Interviewer: How does a small helical protein grip a surface where hydrophobic side chains, exposed backbone and charges of both signs lie close together? That is the problem posed by this site on a CMP/dCMP-type deaminase domain-containing protein.

The target sequence is: MERAQEFDLAFMRCAESIAELSRCTRLKVGAIIVKDGNIISMGYNGTPKGFDNCCEVEVNKWNEELQEEETVLATKEEVLHAEANAITKAAKSTYSTDGASLYCTDSCCFGCAKLIVQAGISSFFYKRAYRDQSGLDLLRKAGIKVTQVTY

The starting minibinder, 65 residues long, is: DEEKWREIAEIIEQFATNLAALIEVLRERREEDDGDADKLIRIMRDFLEVLMEYVRERIERVLRQ

Designer: The binder lays two helices across the site. All structures and effects here are computed, by comparing predicted interfaces, and none is measured. Each variant is made from the best design so far, the incumbent, and compared with it.

Interviewer: What happens with Ala21Trp + Lys39Asn + Phe47Met in the binder?

Designer: Ala21 grazes target Ile39 and Met42, Lys39 hydrogen-bonds to the target's Glu20 backbone, and Phe47 rests against target Cys14, Ser17, Ile18, Ile39 and Met42. The modelled interaction gets weaker. Trp21 adds packing, but Asn39 loses the hydrogen bond and Met47 keeps only target Ser17 and Ile18. No single change can be blamed.

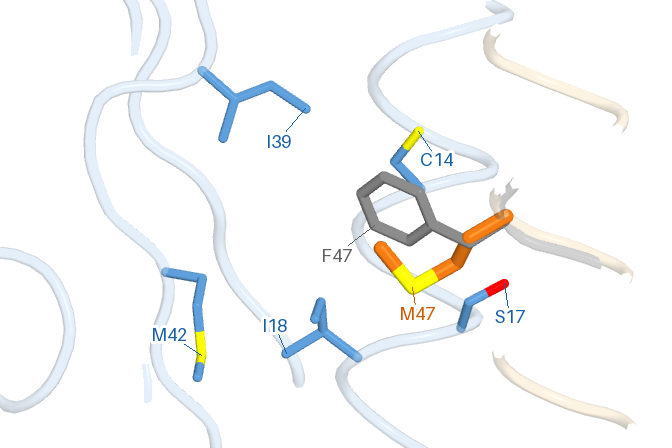
Phe47Met beside target Cys14, Ser17, Ile18, Ile39 and Met42, with the old side chain gray, the new one orange and target residues blue. These views use one predicted model apiece and draw its polar contacts as dashes; the text follows the consensus of the predictions, so the two can differ.

Interviewer: And Thr17Ile + Glu32Phe + Glu57Lys?

Designer: Thr17 brushes target Asn38, Glu32 forms a salt bridge with target Arg23, and Glu57 sits near the like-charged target Glu6. This variant scores far below the incumbent. Ile17 packs against target Asn38, but Lys57 hardly reaches Glu6 and Phe32 cannot pair with Arg23. The lost salt bridge is a plausible, unisolated cause.

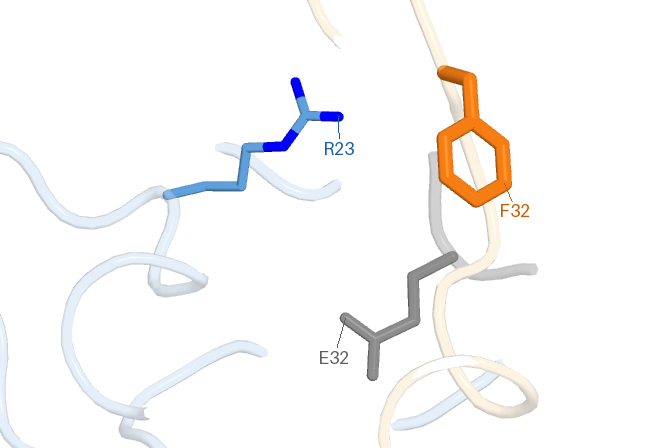
Glu32Phe near target Arg23, with the old binder laid onto the new pose.

Interviewer: Tyr54, on the second helix, covers target Phe7, Ala10 and Phe11. What does Tyr54Thr do?

Designer: It is predicted to impair binding severely. Threonine reaches only Phe7, so a short side chain probably leaves too much of this hydrophobic patch uncovered.

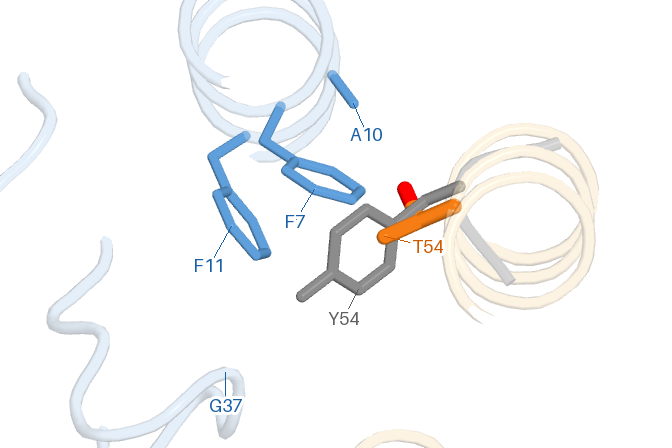
Tyr54Thr with target Phe7, Ala10, Phe11 and Gly37.

Interviewer: Arg42 on that helix makes a salt bridge with target Glu20. What about Arg42Met?

Designer: The two designs score about level. Methionine makes no lasting target contact, but binder Asp46 also no longer sits close to Glu20. Relief of that repulsion may offset the lost bridge.

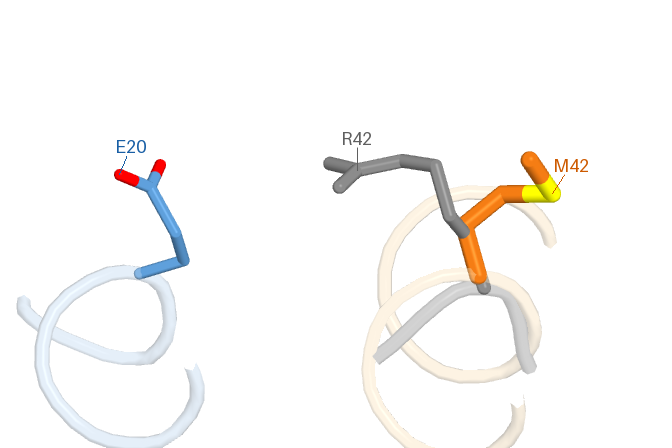
Arg42Met near target Glu20.

Interviewer: How does Arg61Gln fare, near the binder's C-terminus?

Designer: Arg61 pairs with target Glu6 and leans on target Phe7. Predicted binding is essentially unchanged. Glutamine gives up both contacts and lies against target Arg3, suggesting that this end of the interface is adaptable.

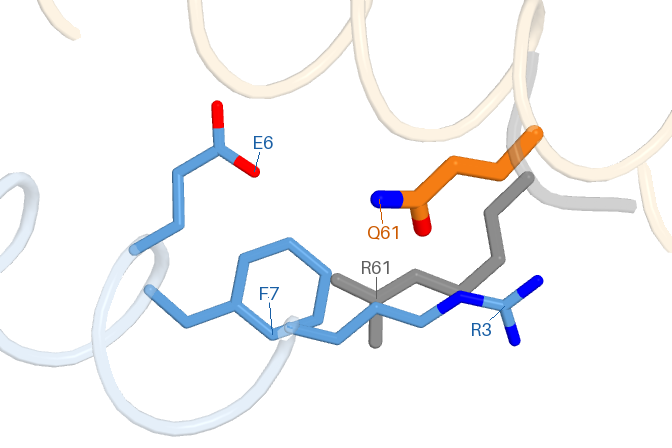
Arg61Gln with target Arg3, Glu6 and Phe7.

Interviewer: On the first helix, Asn18 hydrogen-bonds to the backbone of target Gly37 and Ile39. What follows from Asn18Phe?

Designer: The modelled interaction becomes much weaker. The ring lies against target Asn38 and Ile39, but both hydrogen bonds are gone. Exposed backbone needs polar partners, and a phenyl ring probably covers it without satisfying it.

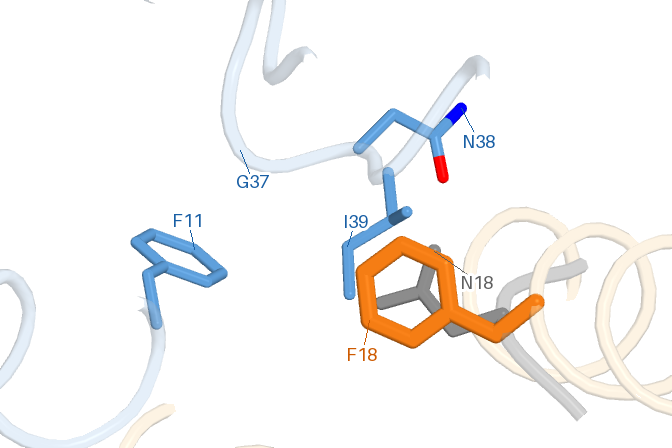
Asn18Phe with target Phe11, Gly37, Asn38 and Ile39.

Interviewer: What about Ala21Gly + Arg29Ile + Glu32Asp?

Designer: Ala21 has only glancing contacts. Arg29 hydrogen-bonds to the target's Leu21 backbone and lies along target Leu21 and Arg23, while Glu32 pairs with that Arg23. The variant underperforms badly in silico. Ile29 contacts target Leu21 and Tyr44 without the hydrogen bond, and Asp32 trades the salt bridge for contact with target Lys49. Glycine may also loosen the helix, so there are several suspects.

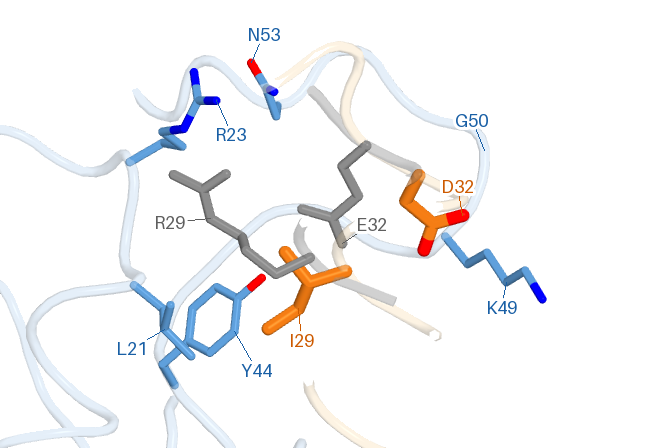
Arg29Ile + Glu32Asp with target Leu21, Arg23, Tyr44, Lys49 and Asn53.

Interviewer: Back to Asn18 and its bonds to the target backbone. How does Asn18Tyr compare?

Designer: It falls far below the incumbent. Tyrosine bonds to the backbone of target Gly37 but not Ile39, and binder Phe47 loses touch with target Ile39. Both aromatic replacements suggest that a compact amide fits this backbone better than a ring.

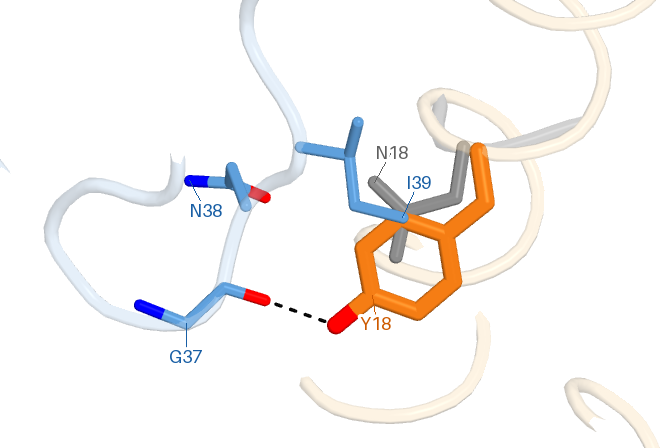
Asn18Tyr with target Gly37, Asn38 and Ile39.

Interviewer: And Arg29Ile alone, where arginine meets target Leu21 and Arg23?

Designer: Predicted binding is greatly impaired, so this change suffices for a loss like that of its three-change variant. Isoleucine touches target Leu21 and Tyr44 but loses the backbone hydrogen bond and the Arg23 contact. Arginine's reach and polar tip seem to outweigh the nearby like charge.

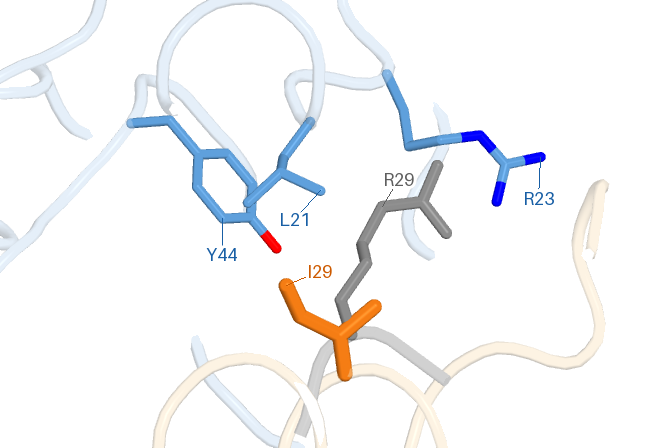
Arg29Ile with target Leu21, Arg23 and Tyr44.

Interviewer: Asp33, in the loop between the binder's helices, also forms a salt bridge with target Arg23. What does Asp33Tyr give?

Designer: A much weaker modelled interaction. Tyrosine settles against target Leu21, the bridge disappears, and binder Arg29 loses its Leu21 hydrogen bond and Arg23 contact. The aspartate may organize this corner by offsetting the charge of the two neighboring arginines.

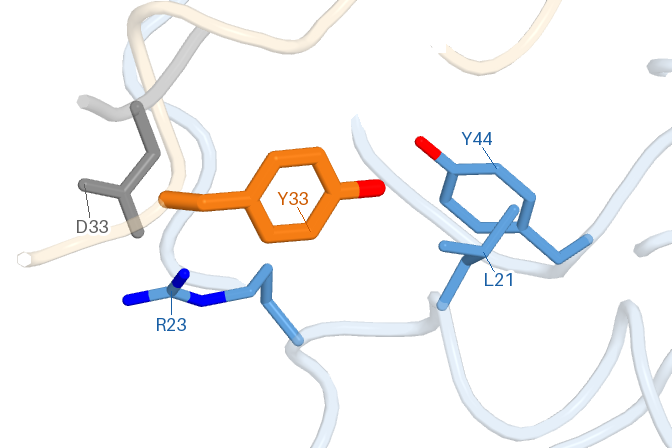
Asp33Tyr with target Leu21, Arg23 and Tyr44.

Interviewer: What happens with Ile43Glu + Phe47Trp + Arg61Tyr?

Designer: Ile43 lies against target Ser17, Glu20 and Leu21, Phe47 covers the patch around target Cys14 and Ile18, and Arg61 pairs with target Glu6. The variant scores far lower, and its placement is too uncertain to read contacts from. A new acid beside Glu20 or an oversized ring could be responsible, but that is conjecture.

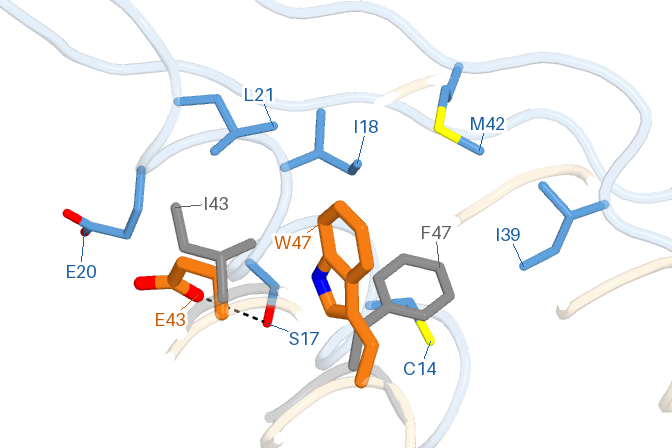
Ile43Glu + Phe47Trp with target Cys14, Ser17, Ile18, Glu20, Leu21, Ile39 and Met42.

Interviewer: And Ile43Thr, at that same spot against target Ser17, Glu20 and Leu21?

Designer: It performs about as well in silico. Threonine retains Ser17 and Leu21, while Glu20 loses both its bridge to binder Arg42 and its unfavorable proximity to binder Asp46. A smaller branched side chain apparently suffices. The starting design remains the incumbent.

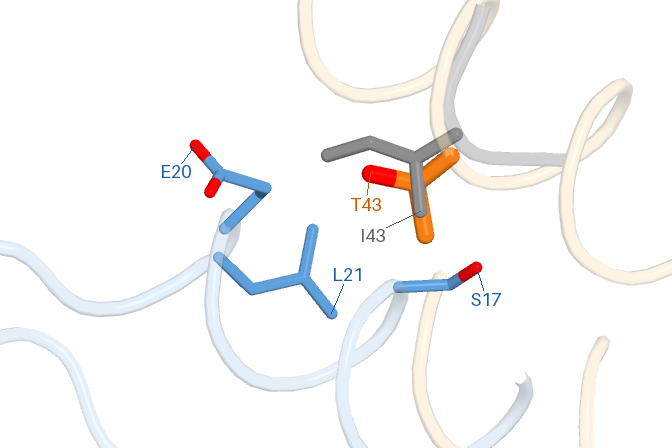
Ile43Thr with target Ser17, Glu20 and Leu21.

Interviewer: What does Arg29Met do at the position that bonds to the target's Leu21 backbone?

Designer: It is predicted to impair binding sharply. Methionine moves onto target Met42 and Tyr44, the binder shifts, and binder Gln14 loses its hydrogen bond to the target's Asp36 backbone. Length alone evidently does not replace arginine, since neither hydrophobic substitute offers its polar end.

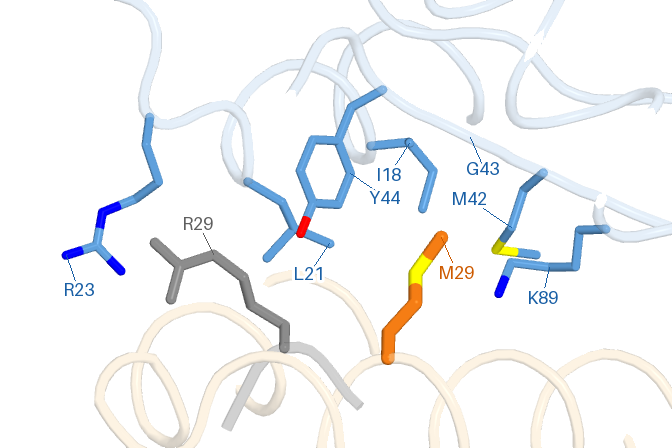
Arg29Met with target Ile18, Leu21, Arg23, Met42, Tyr44 and Lys89.

Interviewer: Val25, on the first helix, touches target Met42. How about Val25Trp?

Designer: The modelled interaction stays about as strong. Tryptophan spreads over target Ile18, Leu21, Met42, Tyr44 and Lys89 and bonds to the Met42 backbone. However, binder Leu26 loses its packing against target Leu21, and binder Arg29 its hydrogen bond there. Gains and losses may cancel, and the incumbent stays.

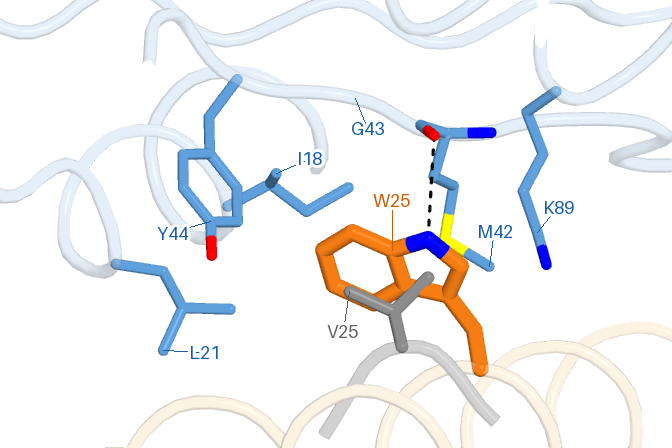
Val25Trp with target Ile18, Leu21, Met42, Tyr44 and Lys89.

Interviewer: Phe47 spans target Cys14, Ser17, Ile18, Ile39 and Met42. What is the effect of Phe47Leu?

Designer: It outperforms the incumbent in silico and takes its place. Leucine keeps just Cys14 and Ser17, but binder Leu22 now packs against target Ile39 and Met42, and binder Gln14 gains a hydrogen bond to target Asn38. Removing the ring probably lets the first helix seat more closely.

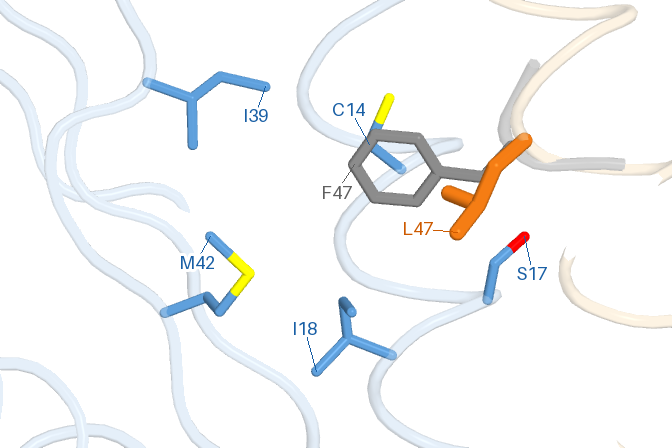
Phe47Leu with target Cys14, Ser17, Ile18, Ile39 and Met42.

Interviewer: In this new incumbent, Val50 touches target Ala10 and Arg13. What about Val50Ile?

Designer: The modelled interaction gets stronger, and Ile50 is carried forward with Leu47. Isoleucine keeps those contacts and also reaches target Cys14. Its extra carbon likely fills a small gap against the target helix.

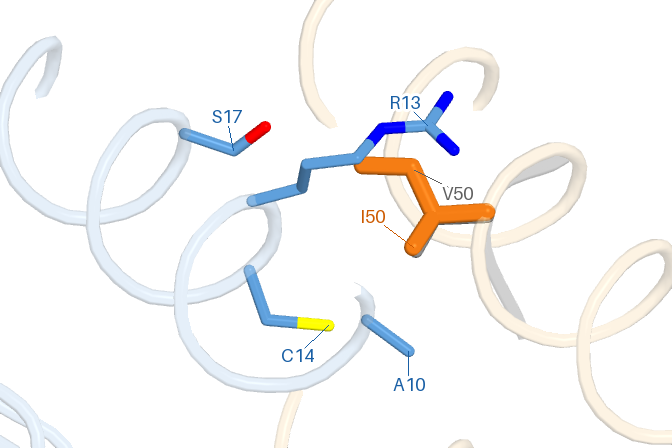
Val50Ile with target Ala10, Arg13, Cys14 and Ser17.

Interviewer: And Lys39Leu?

Designer: Lys39 lies against target Glu20 and bonds to its backbone, close to the like-charged target Lys28. The variant scores roughly even and is not kept. Leucine hardly meets Glu20, so shedding the repulsion may balance losing the bond.

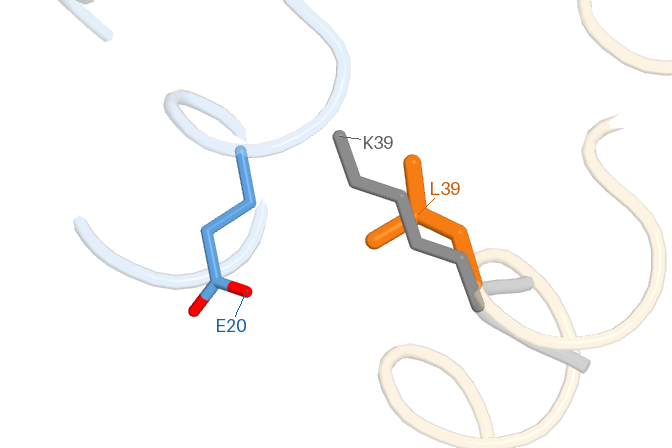
Lys39Leu near target Glu20.

Interviewer: What comes of Ile23Val + Tyr54Phe + Glu57Ser?

Designer: Ile23 has no lasting target contact, Tyr54 rests on target Phe7 and Ala10, and Glu57 sits near target Glu6. Together the changes are predicted to improve binding, and they are kept. Val23 stays off the target, Phe54 preserves the ring's contacts and adds Glu6, and Ser57 replaces a repulsion with a hydrogen bond to Glu6. That exchange is an appealing explanation, but no variant isolates it.

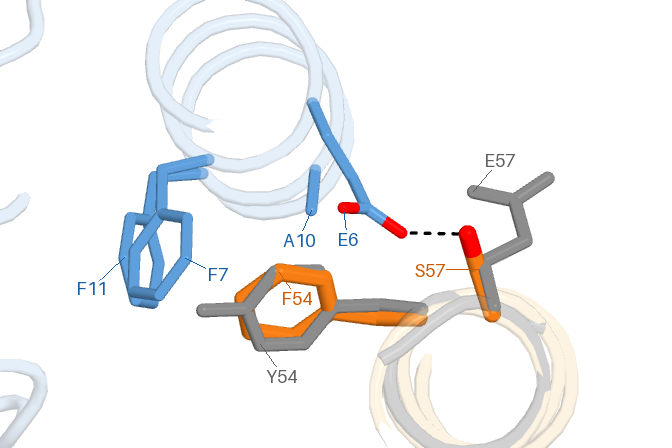
Tyr54Phe + Glu57Ser with target Glu6, Phe7, Ala10 and Phe11.

Interviewer: Which design comes out best overall?

Designer: The one carrying Ile23Val + Phe47Leu + Val50Ile + Tyr54Phe + Glu57Ser. It scores far above the start, and its interface is predicted with confidence.

Its sequence is: DEEKWREIAEIIEQFATNLAALVEVLRERREEDDGDADKLIRIMRDLLEILMEFVRSRIERVLRQ

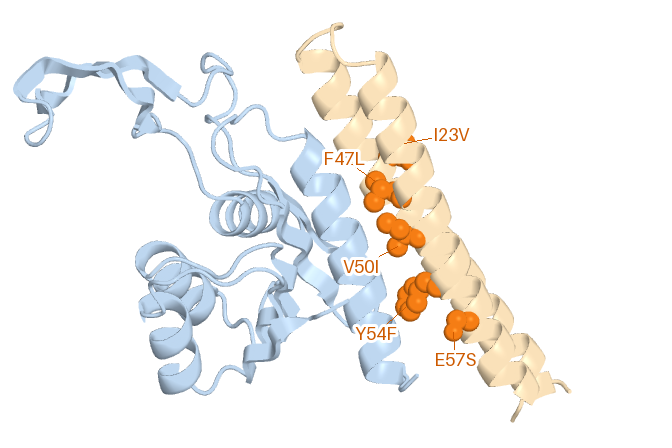
The whole final complex, with the target pale blue, the binder pale orange and side chains that differ from the start as orange spheres.

Interviewer: So what does this target want from a binder?

Designer: The predictions favor keeping polar anchors while tuning hydrophobic size. Binder Asn18 supplies a compact amide for the backbone of target Gly37 and Ile39, with binder Gln14 bonding alongside. Around target Leu21 and Arg23, they favor the binder's Arg29 and Asp33, and probably Glu32, though that acid is never changed alone.

Along the target's first helix, they favor leucine at binder position 47, isoleucine at 50 and an aromatic ring at 54, possibly helped by a small neutral hydrogen-bonding residue at 57. Binder positions 25, 39, 42, 43 and 61 each tolerate a substitution, so a salt bridge or a larger contact patch is no guarantee of predicted gain. The things to avoid are aromatic rings at binder positions 18 and 33, hydrophobic replacements for Arg29, and a short side chain at 54.